A binder for this Bacteroidota thioredoxin has to cover a surface of mixed chemistry. Around the redox-active cysteine pair, aromatic rings and prolines lie among serines and backbone polar groups. Burying the nonpolar parts is generally rewarding, but polar groups that lose their water need new hydrogen-bond partners. All structures and outcomes described here are computed, so they are plausible predictions that no measurement has checked.

Target sequence: MNFEKVIRKGIVLVDFWAPWCSPCRAMEPVLDDLASHLEGKGLITKINVDENPSISSRYGIFSIPTMIIFHDGKEFRRFTGGQSSEKLQKIITDQYNNTI

Starting minibinder, 82 residues: SPEDEEEVAQTRSNFSQALSNLAHLKDLKTEKQKRGFRRFFFRTAGTGPRDFRRALLKVVPKKGARAAERAYERGVRIVENN

Predicted complex (target, then binder):
Amino acid sequence: MNFEKVIRKGIVLVDFWAPWCSPCRAMEPVLDDLASHLEGKGLITKINVDENPSISSRYGIFSIPTMIIFHDGKEFRRFTGGQSSEKLQKIITDQYNNTI
Amino acid sequence: SPEDEEEVAQTRSNFSQALSNLAHLKDLKTEKQKRGFRRFFFRTAGTGPRDFRRALLKVVPKKGARAAERAYERGVRIVENN
């Protein structure tokens, strides 16, 4: 699926990662927990930077893990390094509630 | 100029993030992982030390710009030796 289509509507968290990045793999259970609490308020997707250098460069990914939260195709938050599920839940839920 | 200061701030942030990637060296176990990391590191560190120093000299004292350039060069050497 085209990346630009994926982020075009709603709230989408994109996890930029690579197989050689140990802290990226540590984010997997965090993002799994986040997904279980979102109840359709947002989508979580991943971009492997080894396989997608053009997307990574386009969005200025200079370190990983990096997460970008898009709302209707526009970047509204960006984080480098590990994040908690609870923090991400609050950010997404607040943004979702702010638009309905 | 405000544009020059913004450019330097962005370049410094990008460079600092690229250097933080050196923390991944301890996790590289296979040659495939090393190649992937090396490609990513050099892509993200892409501006050479002179270009970085040149941008900083527009807005900061020469001494600070040289220190940042030396830190960048050390990071490159660490990657090249692994």
């Amino acid at each position: 699926m085209n990346f630009e289509k994926v982020i075009r509507k709603g709230i989408v968290l994109v996890d930029f990662w690579a197989p050689w990045c140990s802290p990226c793999r540590a984010m997997e259970p965090v993002l799994d927990d986040l997904a279980s609490h979102l109840e359709g308020k947002g989508l979580i997707t991943k971009i492997n930077v080894d396989e997608n250098p053009s997307i990574s460069s386009r969005y200025g990914i200079f370190s990983i893990p990096t997460m970008i939260i898009f709302h209707d195709g526009k970047e509204f938050r960006r984080f480098t390094g590990g994040q908690s599920s609870e923090k991400l839940q609050k950010i997404i839920t607040d943004q979702y509630n702010n638009t309905i | 100029s405000p544009e020059d200061e913004e450019e330097v701030a962005q370049t410094r942030s990008n460079f600092s993030q690229a250097l933080s990637n050196l923390a991944h060296l301890k996790d590289l176990k296979t040659e495939k992982q090393k190649r992937g990391f090396r490609r990513f590191f050099f892509r993200t560190a892409g501006t050479g030390p002179r270009d970085f120093r040149r941008a900083l000299l527009k807005v900061v004292p020469k001494k600070g710009a040289r220190a940042a350039e030396r830190a960048y060069e050390r990071g490159v050497r660490i990657v090249e030796n692994n």

Below, target residues are always identified as such, and all others belong to the binder. Helix 1 supplies hydrogen bonds through Q17, N21 and H24, while helix 2 brings the rings of F37 and F40 to the interface. Each candidate is compared with its parent, the best design so far.

Candidate 1 combines N21D, F40Y and R43H, and predicted binding is reduced. In the parent, N21 hydrogen-bonds to the backbone of target F62, F40 nestles among target W20, V49 and I61 through I64, and R43 rests on target P53. The candidate cannot be placed reliably, so any explanation is an inference. One possibility is that aspartate, lacking the amide donor of asparagine, cannot keep the backbone bond.

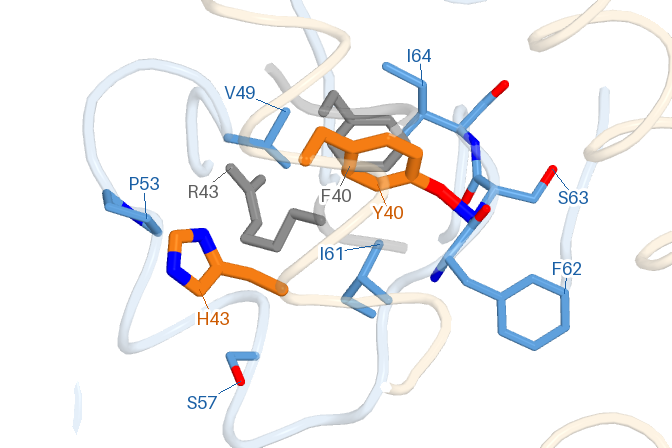
F40Y and R43H near target V49, P53 and F62, with old side chains gray, new ones orange and target residues blue. These views use one predicted model apiece and draw its polar contacts as dashes; a bond that most other predictions lack is treated as absent in the text.

Candidate 2, with Q17E, D27N and F37P, is computed to be unfavorable. Q17 originally touches target F62 and hydrogen-bonds to target S63, D27 meets target S22, and F37 lies against target W20. The new contacts are uncertain, but proline removes an aromatic ring and may also distort helix 2.

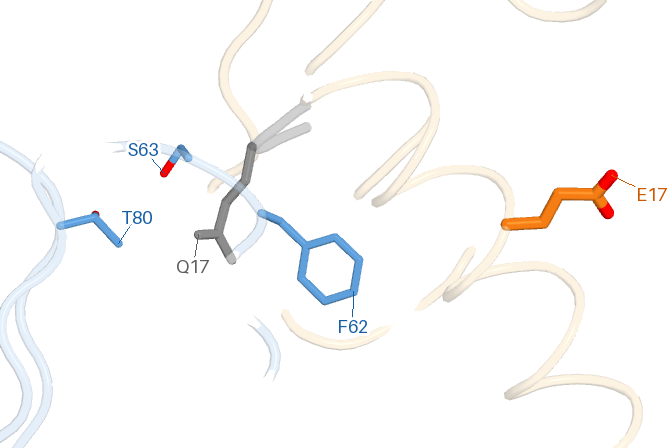
Q17E overlaid on the parent's pose, beside target F62, S63 and T80.

With H24Q, Q33E and A45L, candidate 3 is expected to be a weaker binder. The parent's H24 fits against target W20, C21 and P23 while hydrogen-bonding to the backbone of target I64. Q33 touches target W20, and A45 has no lasting partner. No dependable complex emerges; glutamine can form hydrogen bonds, but may miss the fit of the flat histidine ring.

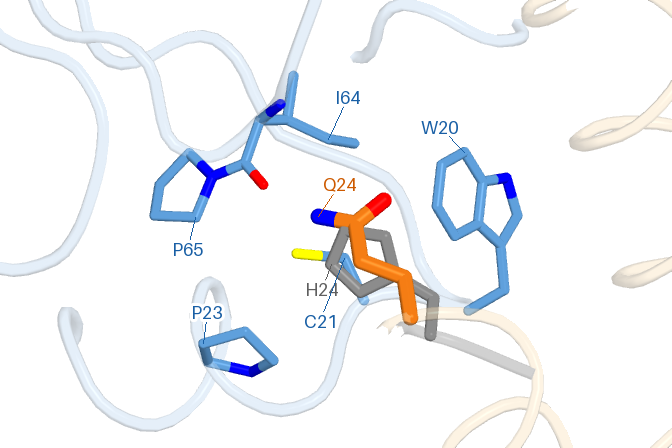
H24Q overlaid on the parent's pose, among target W20, C21, P23 and I64.

Candidate 4 carries N14L and D27M, and the modelled interaction gets weaker. These helix 1 positions contact target F62 and S22, respectively, in the parent. Leucine might seem a natural partner for a phenyl ring, yet the pair of hydrophobic replacements leaves the binding geometry unresolved and the cause unclear.

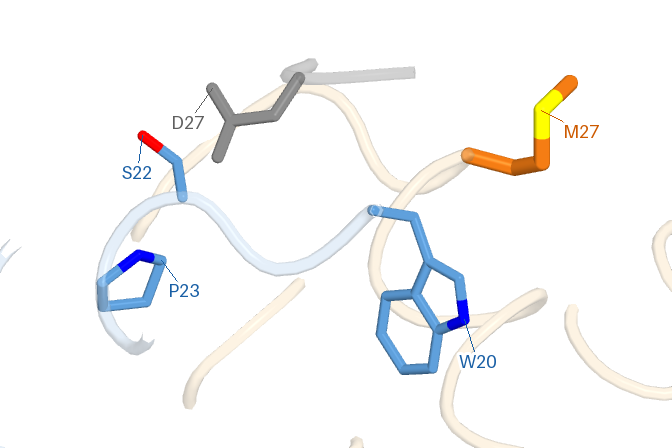
D27M overlaid on the parent's pose, near target W20, S22 and P23.

In candidate 5, N14F, G36D and R43K reduce predicted binding. Besides altering the partners of target F62 and P53, the set adds a carboxylate where G36 only grazes target W20 and D50. Crowding or repulsion from target D50 is plausible, although the new arrangement is too uncertain to show either.

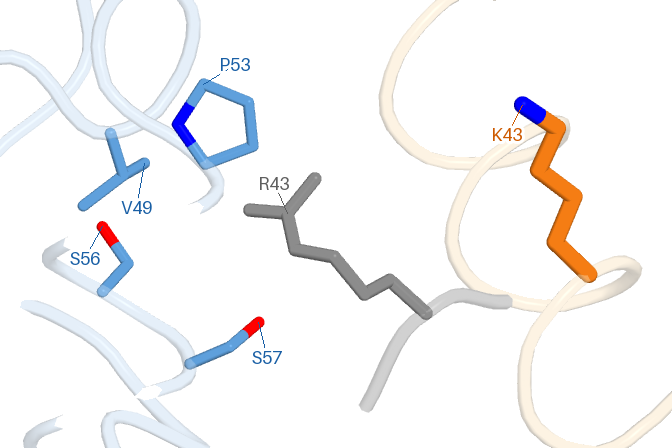
R43K overlaid on the parent's pose, near target P53, S56 and S57.

H24M, D27L and F40L make candidate 6, which is computed to be unfavorable. It has no well-defined position on the target. Methionine cannot reproduce the hydrogen bond from H24 to target I64, and leucine offers less surface than F40, suggesting that hydrophobicity alone cannot replace these rings.

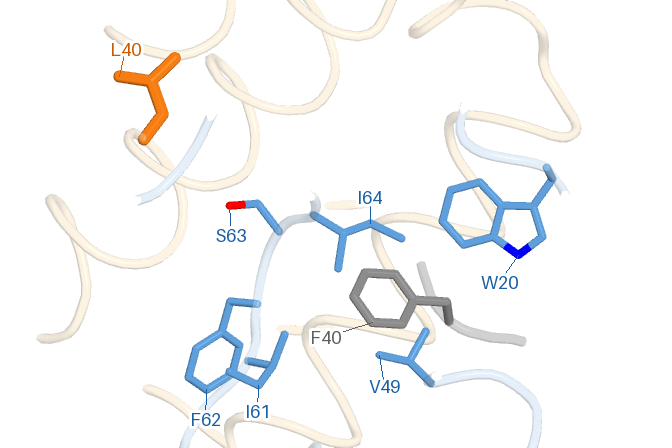
F40L overlaid on the parent's pose, among target W20, V49, F62 and I64.

Candidate 7 introduces N14L, F40E and R43F and is expected to bind more weakly. The parent's contacts with target F62 and P53 are both at stake, and the new ones cannot be assigned. A likely cost is the charge of E40 in the largely nonpolar space between target W20, V49 and I64.

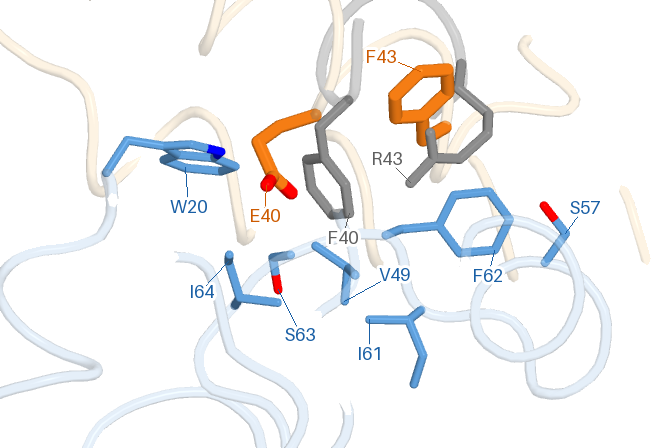
R43F and F40E overlaid on the parent's pose, with target W20, V49, S57 and I64.

For candidate 8, bearing N14M, Q17N and Q33D, predicted binding is reduced. The original residues touch target F62, S63 and W20, but the altered complex is poorly defined. Asparagine is one methylene shorter than glutamine, so it may fall short of the hydrogen bond to target S63.

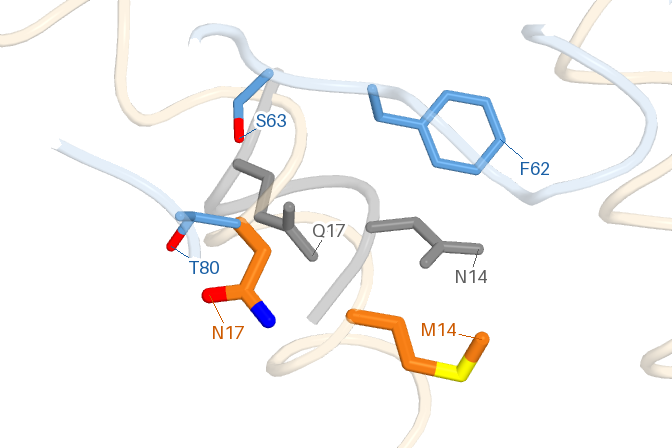
Q17N and N14M beside target F62, S63 and T80.

Candidate 9 pairs F37I with R43L, and the modelled interaction weakens. Aliphatic groups replace both the ring against target W20 and the long, charged chain against target P53. Either loss could matter, and without a trustworthy placement the contacts cannot distinguish them.

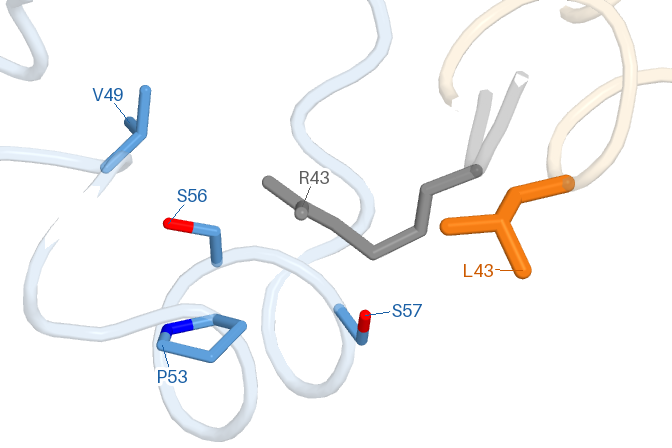
R43L overlaid on the parent's pose, near target V49, P53 and S57.

Candidate 10 combines Q33D, G46R and V60E, and predicted binding is greatly improved. D33 lies against target W20 just as Q33 does, while position 46 in helix 2 and position 60 in a loop have no persistent target partner before or after. These contacts do not explain the gain, which might arise from charge effects within the binder. Q33D also occurs in candidate 8, so it is no guarantee of improvement. All three substitutions pass into the new parent.

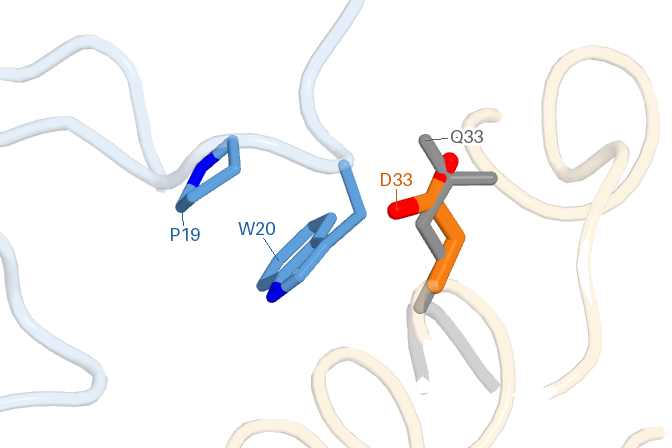
Q33D beside target P19 and W20.

With A18E and N21W, candidate 11 is expected to be a much weaker binder. In the parent, A18 skims target F62, and N21 bonds to that residue's backbone while touching target S63. A charge and a bulky indole probably fit this close approach poorly, though no reliable geometry is available to confirm it.

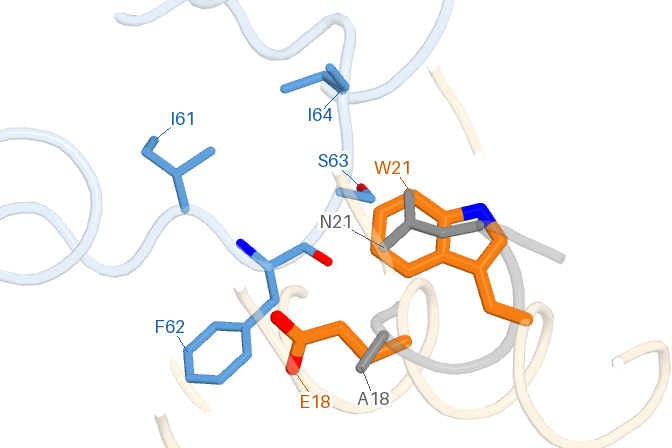
N21W and A18E overlaid on the parent's pose, along target I61 through I64.

Candidate 12, with F40N and R43Y, is computed to be strongly unfavorable. In this parent, R43 hydrogen-bonds to target S56 as well as touching target P53. The candidate's contacts are undetermined, but tyrosine may lose that bond, and a small polar asparagine would cover little of the nonpolar patch beneath F40.

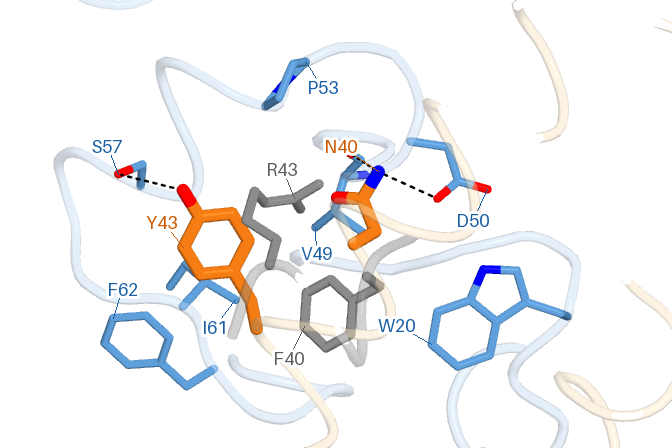
F40N and R43Y with target W20, V49, P53 and F62.

Candidate 13 carries A45L, T47I and K62E, and the modelled interaction gets stronger. T47 in helix 2 touches target F62, and I47 keeps that contact. Isoleucine preserves the branched shape while exchanging a hydroxyl for hydrocarbon, which plausibly suits the phenyl ring. Binder positions 45 and 62 form no regular contact with the target in either design, but may contribute indirectly. The credit belongs to the set, and this candidate becomes the parent.

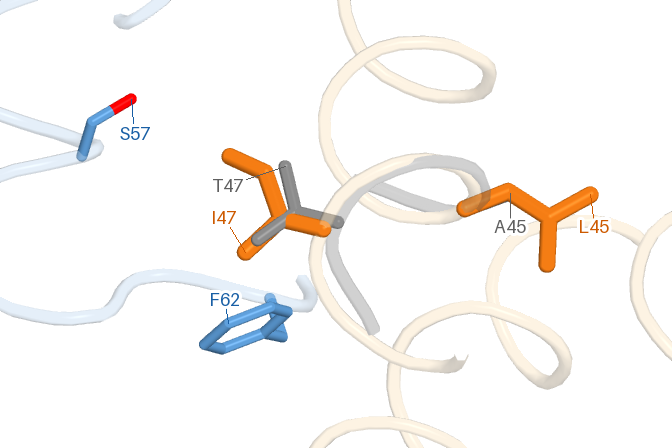
T47I and A45L with target S57 and F62.

In candidate 14, A18V, F37N and T44S sharply reduce predicted binding. A18 and T44 both border target F62 in the parent, and F37 covers part of target W20. The new binding mode is unclear, but trimming nonpolar surface from positions 37 and 44 could loosen the hold on both target rings.

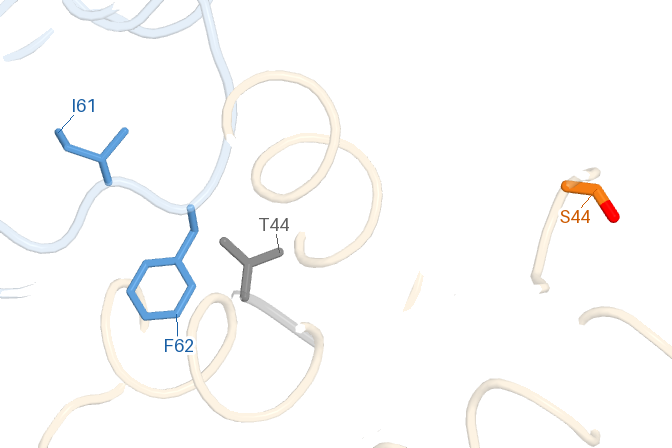
T44S overlaid on the parent's pose, beside target I61 and F62.

D27E, F37Y and F40Y give candidate 15, which is expected to bind far more weakly. The acid beside target S22 grows longer, and two rings against target W20 each gain a hydroxyl. No convincing complex results, perhaps because even small polar additions are costly in a closely fitted interface.

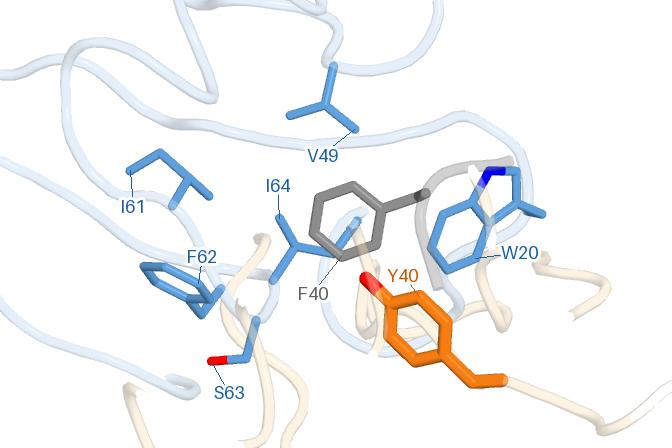
F40Y overlaid on the parent's pose, among target W20, V49 and I61 through I64.

Candidate 16 pairs P49Y with D51N and is computed to be strongly favorable. Neither helix 2 position holds a consistent target contact before or after, so direct contacts offer no explanation. Replacing proline restores a backbone NH and may steady the helix that presents F40, although the effect cannot be separated from removing the charge of D51. Both substitutions join the parent.

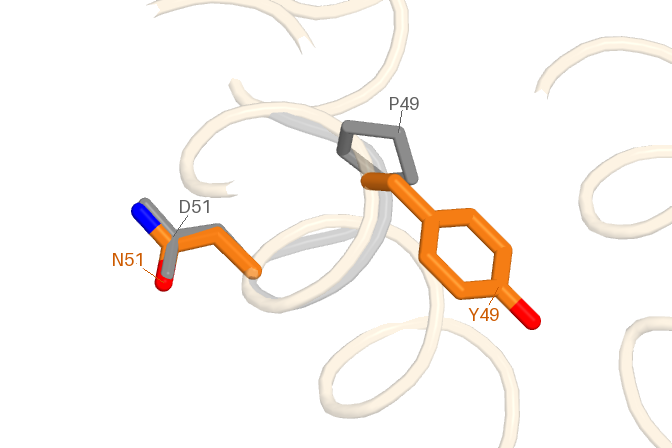
D51N and P49Y, with no target residue near enough to be drawn.

With D27T, L28F and G48A in candidate 17, the modelled interaction gets much weaker. The parent's D27 touches and hydrogen-bonds to target S22, whereas T27 no longer engages the target. Loop residue F28 keeps the contact of L28 with target W20, and A48 settles against target F62, which glycine only brushes. Meanwhile, the unchanged H24 loses its bond to the backbone of target I64. The substitutions may shift helix 1, sacrificing hydrogen bonds that the added packing does not repay.

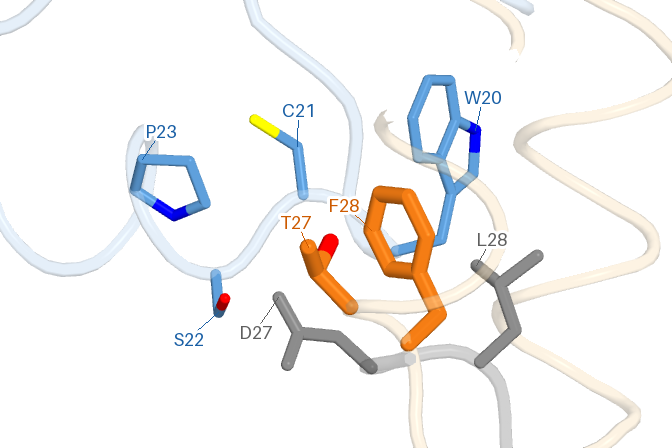
L28F and D27T beside target W20, C21, S22 and P23.

Candidate 18 introduces D33V, F40M and R43K, and predicted binding is greatly reduced. D33 and F40 both adjoin target W20 in the parent, where R43 now hydrogen-bonds to target S57. The candidate's orientation is uncertain. Flexible methionine may fill the space of a phenyl ring poorly, and lysine may lack the reach of arginine.

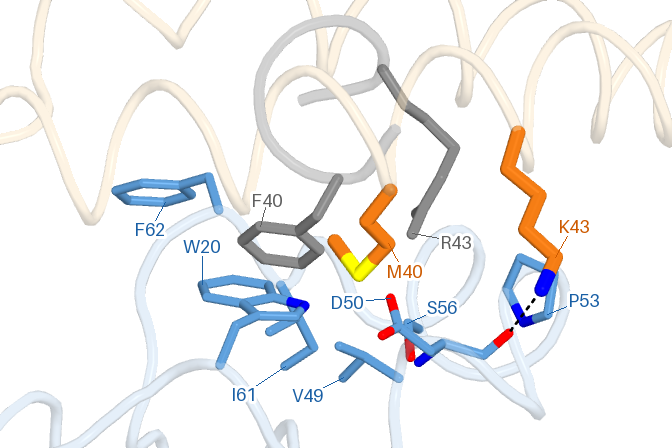
F40M and R43K with target W20, V49, P53 and S56.

Candidate 19, with A18S, H24N and F40Y, is expected to be a weaker binder. S18 gains a backbone-to-backbone hydrogen bond with target F62. Y40 still fits against target W20, V49 and I64, and trades packing against target F62 and S63 for hydrogen bonds to the backbone of target I61 and S63. N24, however, retains only target W20, losing target C21 and P23 and the bond to target I64. Those losses may outweigh the new bonds, though tyrosine could carry its own cost, since every candidate containing F40Y falls below its parent.

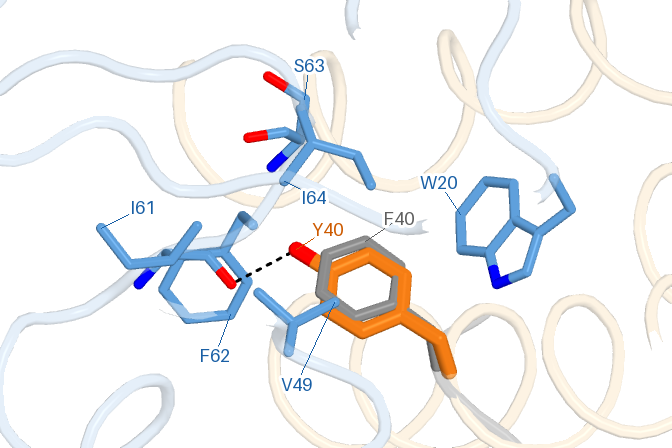
F40Y among target W20, V49, I61, S63 and I64.

The best design overall is candidate 16, which carries Q33D, A45L, G46R, T47I, P49Y, D51N, V60E and K62E. Its interface is modelled with confidence, and its predicted binding is greatly improved over the start.

Final sequence: SPEDEEEVAQTRSNFSQALSNLAHLKDLKTEKDKRGFRRFFFRTLRIGYRNFRRALLKVEPEKGARAAERAYERGVRIVENN

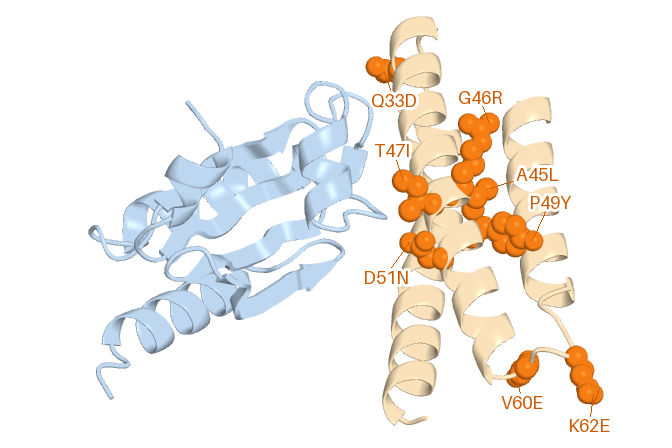
The whole final complex, with the target pale blue, the binder pale orange and side chains that differ from the start as orange spheres.

The predictions favor a binder that surrounds target W20 and F62 while satisfying the polar groups nearby. Phenylalanine at position 40 touches both rings. L28, D33 and aromatic F37 flank target W20, while N14, T44 and nonpolar I47 meet target F62. The preferred polar partners are the amides Q17 and N21 for target S63 and the target F62 backbone, the H24 ring for the target I64 backbone, the short acid D27 for target S22, and the long R43 for target P53 and S57.

The same predictions argue against sets that shrink or add polarity to F37 and F40, replace H24, D27 or R43, or put bulk or charge at position 21. The computed gains preserve these residues and mostly alter positions without direct target contact, especially in helix 2. Because every candidate changes several residues, each preference for a single side chain remains an inference.